Designing a minibinder against NrdR

The target was the transcriptional repressor NrdR, possibly a single domain of it.

Target sequence: MDCPFCSKDTKVTDKRSSPEGVRRRRECLKCEKRFTTYEKVSRAEIFVIKKDGRREKFSREKLEGGIERAFEKRPVPKEKISKMINEIEERIANLGKKEVQSKKIGELVVRGIKKLDHVAYIRFASVYKDFQDIKDFKEELRGL

Starting binder sequence: GFEYYEDPEEVLAAMPPEMREQLEEALEDYERRARRRGGRRAEEEIRDVTREVILLFGRAAARRALAQ

The predicted pose of the binder on its target:
């Protein structure tokens, strides 16, 4: 990578990897200025196909809001919830499709929540699957 | 009226007897399986899930009545 100040060659003096990307500390071989660069994966836009056929851009914030409601007053660290959401986003991206059914996202979410907290799971599933009668609840309880 | 109950015992008492029996049977089956799995907090989890299912079912029944 060229130096942003003088356009000469640079060298990497430190590299750290994280779930968010790669951070590199760099030094210009000519002017000796140091700077930090961040490298992250650029993702193509993904659209969610709702039950009624409408298309909507995938939004991490919208996904987070629904999940946070399920975990209200539950003793689960926000770090674990955030990690689960990151894993769900990666699985959605790895489907390799520009459009993903809302149902598929819901399936990924309920599986992730189930590993963290059974109360949050039944809360989320009741909304996502629209529980109407005792048969719905009996079926979900058998899966716990 | 269609009041939301926040006490699981009140929700159960307000249900038709046949419906209550079915829900209680499902919860007993869950509780038996969860105890067999065990774990350091099994009884706390069982209590929390049982409470939540009763309350969620009560809310679903109330919403169906209002929608009609």
């Amino acid at each position: 990578m060229d130096c942003p100040f003088c356009s000469k060659d640079t060298k990497v003096t430190d590299k750290r990897s994280s779930p968010e990307g790669v951070r590199r500390r760099r030094e210009c071989l000519k002017c000796e200025k140091r700077f930090t660069t961040y490298e992250k994966v650029s993702r193509a836009e993904i659209f969610v196909i709702k039950k009624d056929g409408r298309r909507e851009k995938f939004s991490r914030e919208k996904l987070e809001g629904g999940i946070e409601r399920a975990f209200e007053k539950r003793p689960v660290p926000k770090e674990k919830i955030s990690k689960m959401i990151n894993e769900i986003e990666e699985r959605i991206a790895n489907l390799g499709k520009k459009e993903v059914q809302s149902k598929k996202i819901g399936e990924l979410v309920v599986r992730g929540i189930k590993k963290l907290d059974h109360v949050a799971y039944i809360r989320f599933a009741s909304v996502y699957k629209d529980f109407q009668d005792i048969k719905d609840f009996k079926e979900e309880l058998r899966g716990l | 009226g269609f009041e939301y109950y926040e006490d699981p015992e009140e929700v159960l008492a307000a249900m038709p007897p046949e419906m209550r029996e079915q829900l209680e049977e499902a919860l007993e089956d869950y509780e038996r399986r969860a105890r067999r799995r065990g774990g350091r907090r099994a009884e706390e989890e069982i209590r929390d899930v049982t409470r939540e299912v009763i309350l969620l079912f009560g809310r679903a029944a109330a919403r169906r009545a209002l929608a009609q």

Every structure and binding effect here is a computed estimate that would need confirming by experiment.

Round 1. We begin with L27R/E52N/R64Q. The binder's Leu27, in helix 2, packed on the target's Leu141. In helix 3, Glu52 lay against Val119 and Ile122 and formed a salt bridge with Arg123, while Arg64 touched Gln132. Under this variant, interaction with the target was predicted to be strongly disfavoured, and we kept the starting design. Asn52 retained Val119 and hydrogen-bonded to Arg123, but Arg27 found no stable partner and Gln64 only grazed the target. Losing hydrophobic packing and a charge pair together probably outweighed a new hydrogen bond from the binder's Tyr5 to Lys73.

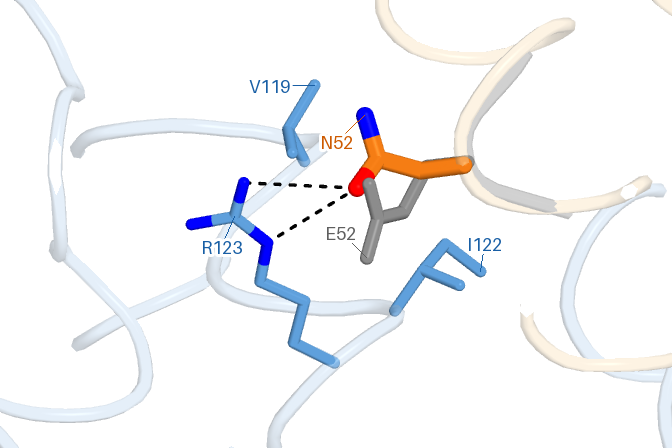
E52N near the target's Val119, Ile122 and Arg123, with the old side chain gray, the new one orange and target residues blue. In every panel, a dashed line is a polar contact in that particular model; a bond that most other predictions lack is treated as absent in the text.

Round 2. Next came L23Y/A26L/F57R. In helix 2, Leu23 touched the target's Ile134 and Ala26 its Lys138; in helix 3, Phe57 rested on Asp133, Ile134 and Phe137. This set was predicted to fall far behind the best design so far, and was dropped. No reliable binding pose emerged. Extra bulk and a charge around hydrophobic Ile134 may have been responsible.

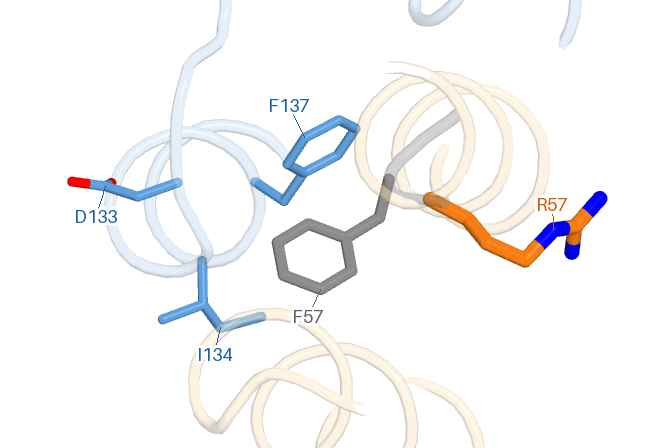
F57R, laid onto the earlier design's pose, with the target's Asp133, Ile134 and Phe137.

Round 3. Q22H/L23Y/A26F changed the part of helix 2 where Gln22 and Leu23 met the target's Ile134, and Ala26 met Lys138. With these mutations, predicted affinity decreased sharply, so we discarded them. Phe26 reached Leu141, but His22 only brushed the target and Tyr23 made no lasting contact. Three rings so close together may have kept the helix from settling against Ile134.

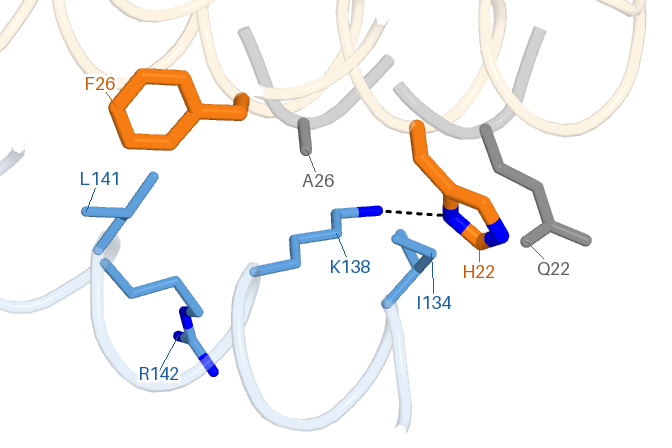
A26F and Q22H with the target's Ile134, Lys138, Leu141 and Arg142.

Round 4. L56D replaced a helix 3 leucine that packed on the target's Ile122, Arg123 and Phe137. Carrying it, the binder was predicted to be impaired in binding, and the leucine stayed. Asp56 hydrogen-bonded to Ser126 and still touched Phe137, but lost Ile122 and Arg123. A carboxylate is costly to strip of water, and the hydrogen bond apparently did not repay that cost.

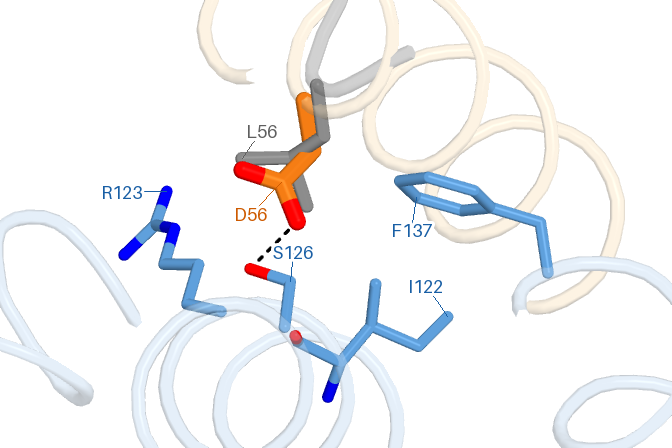
L56D with the target's Ile122, Arg123, Ser126 and Phe137.

Round 5. L23K/L27I/D48N altered the leucines on the target's Ile134 and Leu141, along with Asp48 in helix 3, which formed a salt bridge with Arg74. Under this variant, the modelled interaction was heavily disfavoured, and we left it behind. The binder shifted position. Lys23 still touched Ile134, but Ile27 lost Leu141 and neutral Asn48 hardly reached Arg74. Any of these changes could have contributed.

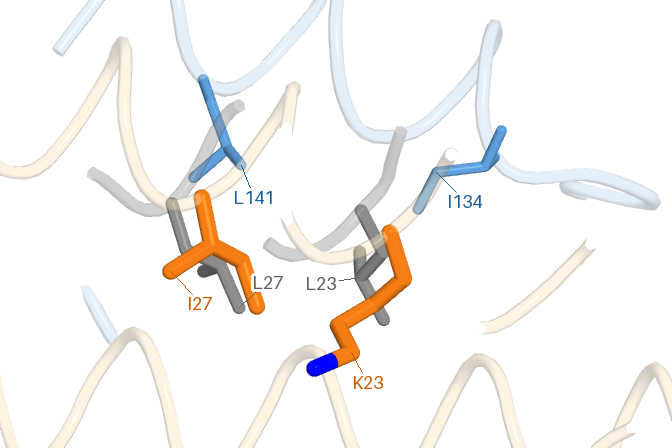
L23K and L27I with the target's Ile134 and Leu141.

Round 6. E31A shortened a helix 2 glutamate that had no steady contact with the target. This mutation was predicted to outperform the best design so far, and we carried it forward. Ala31 made no contact either, but elsewhere the binder's Met19 now packed on Ile134, Gln22 hydrogen-bonded to Lys138, and Tyr30 to His118, while Glu45 and Leu56 lost some packing. Alanine favours helices, so the benefit may have come indirectly, through a steadier helix 2.

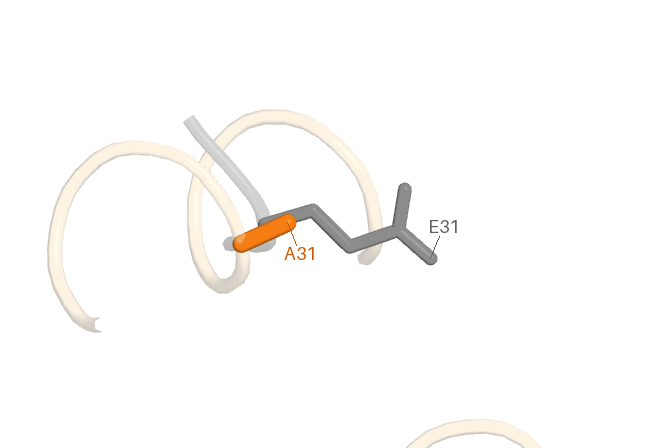
E31A, with no target residue close enough to be drawn.

Round 7. E45Q removed the charge from a helix 3 residue that hydrogen-bonded to the target's His118. Affinity was expected to stay about the same, so we kept Glu45. Gln45 packed on His118 without the hydrogen bond, suggesting that neither that bond nor the charge was essential.

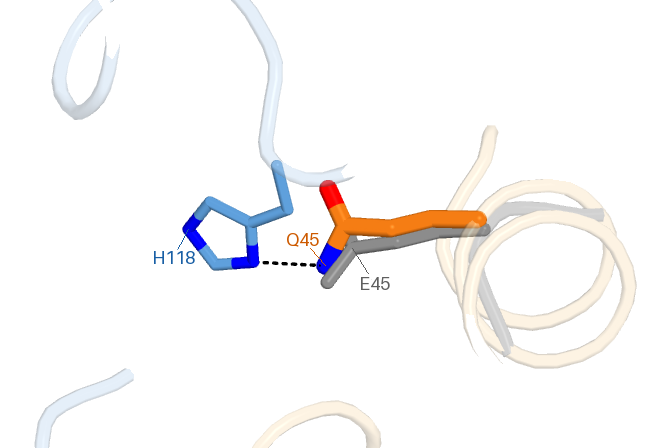
E45Q with the target's His118.

Round 8. A26V/L27Y/Y30M returned to helix 2. Ala26 touched the target's Lys138, Leu27 touched Leu141, and Tyr30 packed on Leu141 and Leu144 while hydrogen-bonding to His118. Carrying this set, the binder was severely impaired in predicted binding, and we did not keep it. Val26 added Leu141, but Tyr27 made no stable contact and Met30 held only Leu141. The binder's Gln22 and Arg37 also lost hydrogen bonds, so the helix probably fitted less well along much of its length.

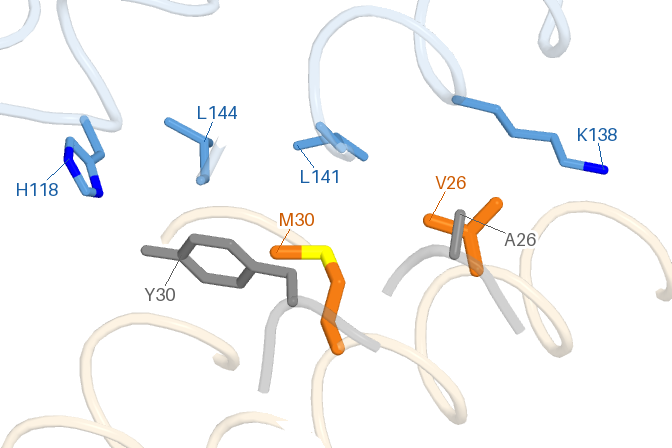
Y30M and A26V with the target's His118, Lys138, Leu141 and Leu144.

Round 9. In Q22A/E52K/L56M, the original residues were Gln22, hydrogen-bonded to the target's Lys138; Glu52, against Val119 and paired with Arg123; and Leu56, on Ile122 and Phe137. Under this variant, interaction was predicted to be far less favourable, and it was set aside. No convincing pose was found. Putting a positive lysine opposite Arg123 is a plausible cause, although that mutation was never tested alone.

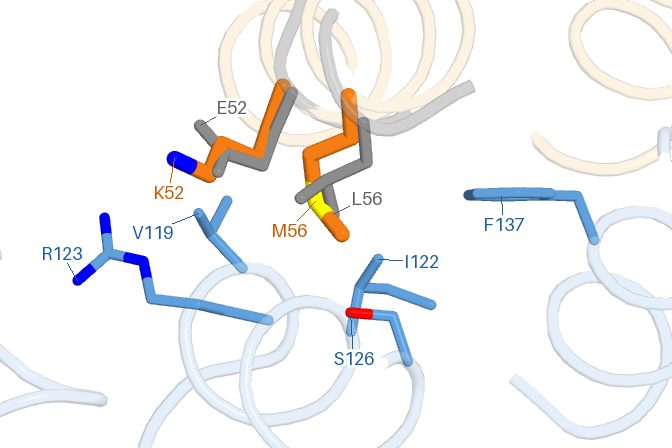
L56M and E52K with the target's Val119, Ile122, Arg123, Ser126 and Phe137.

Round 10. F57W enlarged the binder's ring on the target's Asp133, Ile134 and Phe137. It roughly matched the best design so far in predicted binding, and was not adopted. Trp57 kept Ile134 and Phe137 but lost Asp133, and the binder's Met19 left Ile134. The site seemed to accept a larger aromatic without rewarding it.

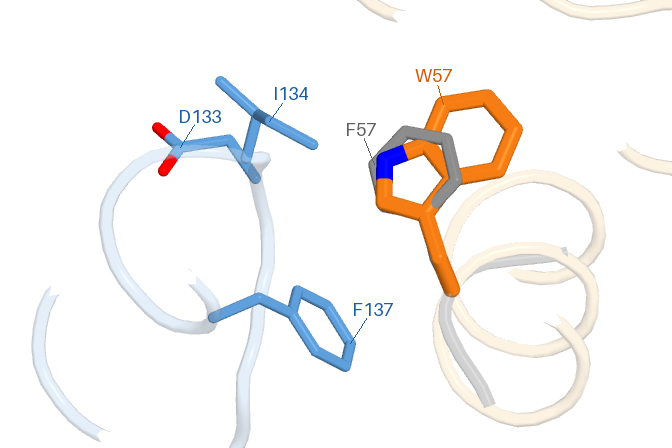
F57W with the target's Asp133, Ile134 and Phe137.

Round 11. L23Y was now tried alone, replacing the leucine on the target's Ile134. Predicted affinity dropped steeply, and we retained Leu23. Tyr23 touched both Ile134 and Phe137, but notice its neighbours: the binder's Phe57 lost those same residues, and Gln22 lost its bond to Lys138. The tyrosine apparently crowded out existing packing, which may also help explain rounds 2 and 3.

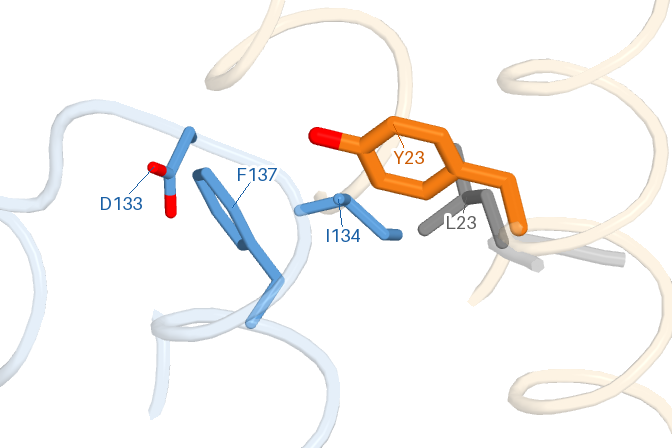
L23Y with the target's Asp133, Ile134 and Phe137.

Round 12. L23A made that same leucine on Ile134 smaller. Carrying it, the binder was expected to bind less well, so leucine again remained. Ala23 still touched Ile134, and Gln22 exchanged its hydrogen bond to Lys138 for packing on Ile134. Alanine probably underfilled a space that tyrosine had overfilled.

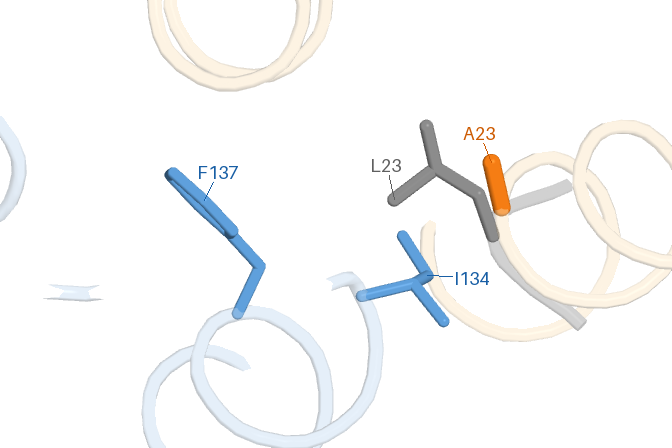
L23A with the target's Ile134 and Phe137.

Round 13. E45Y/F57Y/A60V lay entirely in helix 3. Glu45 hydrogen-bonded to the target's His118, Phe57 lay on Asp133, Ile134 and Phe137, and Ala60 scarcely reached Phe131. Under this variant, interaction was predicted to be favoured, and it became the best design so far. Tyr45 packed on His118 and hydrogen-bonded to its backbone, Tyr57 kept Ile134 and Phe137, and Val60 met Phe131, Gln132 and Phe137. Valine may have filled spare room beside the target's rings, but we cannot credit any one mutation.

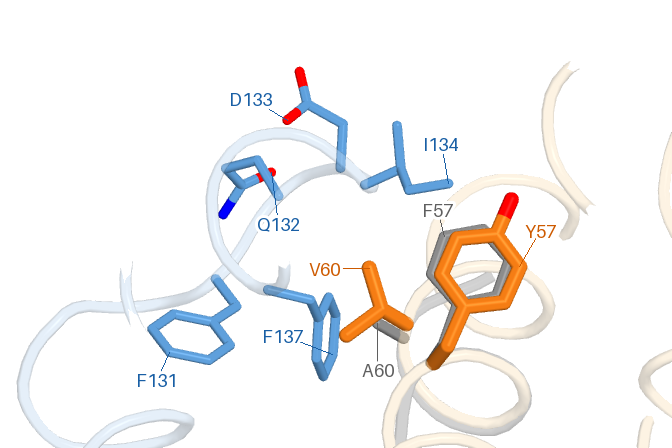
F57Y and A60V with the target's Phe131, Gln132, Asp133, Ile134 and Phe137.

Round 14. Y5P/V11T/A26L changed Tyr5 in a loop and Val11 in helix 1, neither in steady contact with the target, plus Ala26 on the target's Lys138. The set stood about level with the best design so far in predicted binding, and was not taken up. Pro5 and Thr11 stayed off the interface, while Leu26 spread across Ile134, Phe137, Lys138 and Leu141. However, Leu27 lost Leu141, and Gln22 and Tyr30 lost hydrogen bonds, so gains and losses may have cancelled.

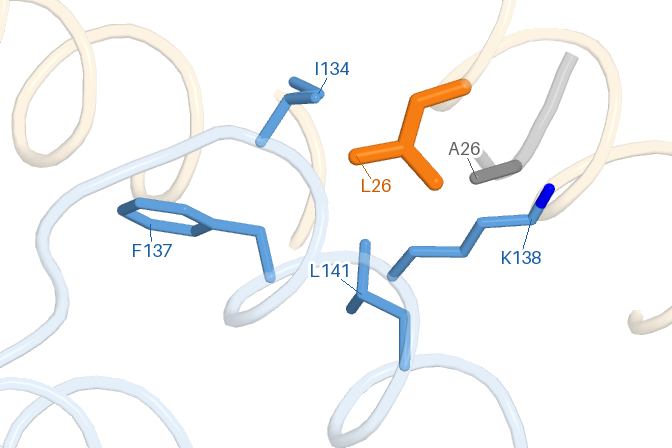
A26L with the target's Ile134, Phe137, Lys138 and Leu141.

Round 15. R41N replaced a binder loop arginine that had no regular target partner. Predicted affinity essentially held steady, and Arg41 stayed. Asn41 had no partner either. The binder's Val49 gained packing on Val119, and Val53 on Ile122, apparently too little to matter.

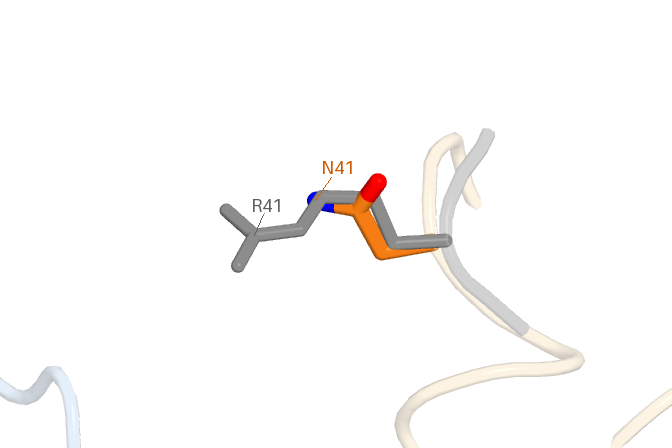
R41N, with no target residue near enough to be shown.

Round 16. E28R reversed a charge on helix 2, at a residue without stable target contacts. Carrying it, the binder was about unchanged in modelled binding, so we kept Glu28. Arg28 likewise stayed off the target, which probably explains why either charge was acceptable.

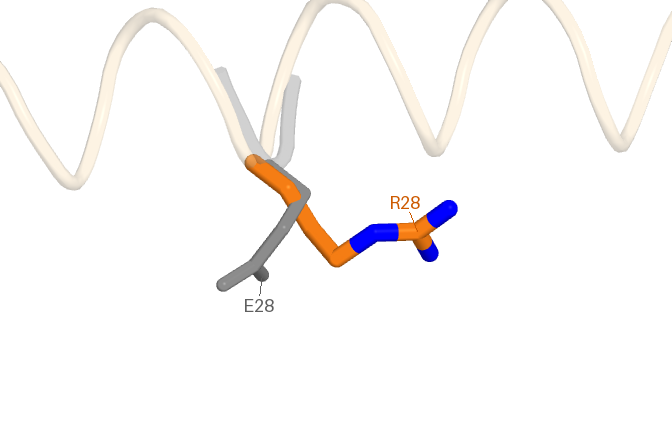
E28R, with no target residue within drawing range.

Round 17. D48E lengthened the binder's aspartate that packed on the target's Arg74 and formed a salt bridge with it. Under this variant, interaction was predicted to be largely unaffected, and we retained Asp48. Glu48 preserved the salt bridge without the packing, suggesting that the charge mattered more than the length.

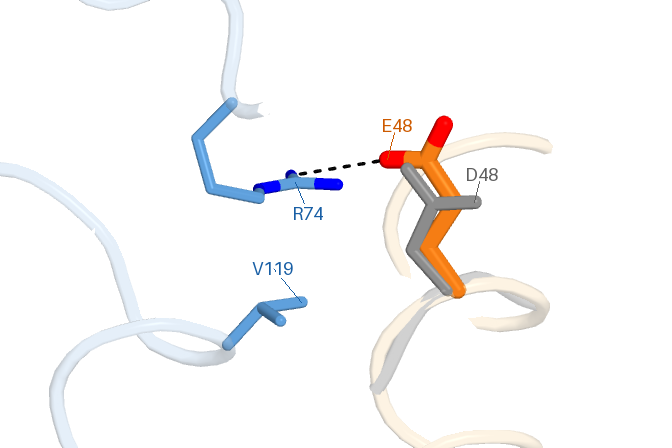
D48E with the target's Arg74 and Val119.

Round 18. M15D replaced a binder loop methionine that only skimmed the target's Ile134. It was predicted to underperform the best design so far, and was not kept. Asp15 made no steady contact. So faint a lost contact hardly explains the result; the methionine may have helped support the binder's own fold.

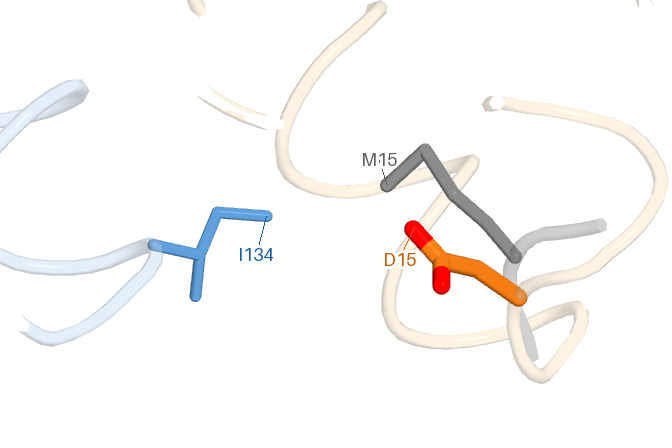
M15D with the target's Ile134.

The best design overall was therefore the one from round 13, carrying E31A/E45Y/F57Y/A60V. It was predicted to bind far better than the starting design, with a confidently modelled interface.

Final binder sequence: GFEYYEDPEEVLAAMPPEMREQLEEALEDYARRARRRGGRRAEEYIRDVTREVILLYGRVAARRALAQ

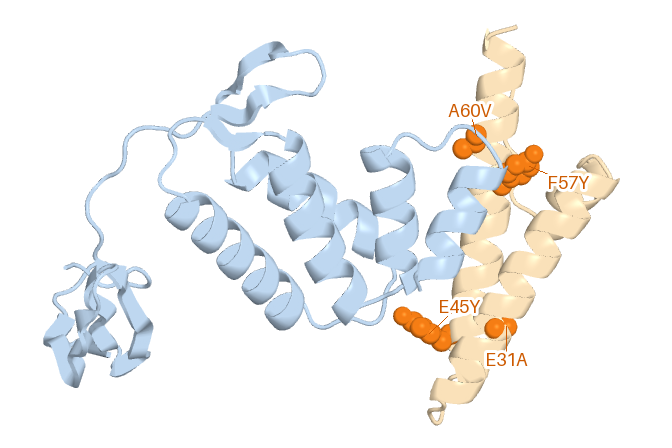
The whole final complex, with the target pale blue, the binder pale orange and side chains that differ from the start as orange spheres.

So what did this target want? The predictions favoured hydrophobic packing from helices 2 and 3 over its Ile122, Ile134, Phe137 and Leu141. On the binder, that meant leucines at 23, 27 and 56, Val53, an aromatic at 57, and Tyr30 reaching Leu141, Leu144 and His118. Tyr45 on His118 and Val60 by Phe131 were favoured in combination with Tyr57, and alanine was preferred to glutamate at 31, off the interface.

Around that core, the best-ranked design paired acidic residues at 48 and 52 with the target's Arg74 and Arg123. Gln22 hydrogen-bonded to Lys138, and arginines at 33, 37, 63 and 64 bonded to the target's backbone.

The clearest things to avoid, by these predictions, were tyrosine or alanine at 23 and aspartate at 15 or 56. Replacing Leu27 or Tyr30, removing the acids at 48 or 52, and putting arginine at 57 also looked unfavourable, though only in combined mutations. New contacts brought no predicted gain when they came at the expense of a neighbour's.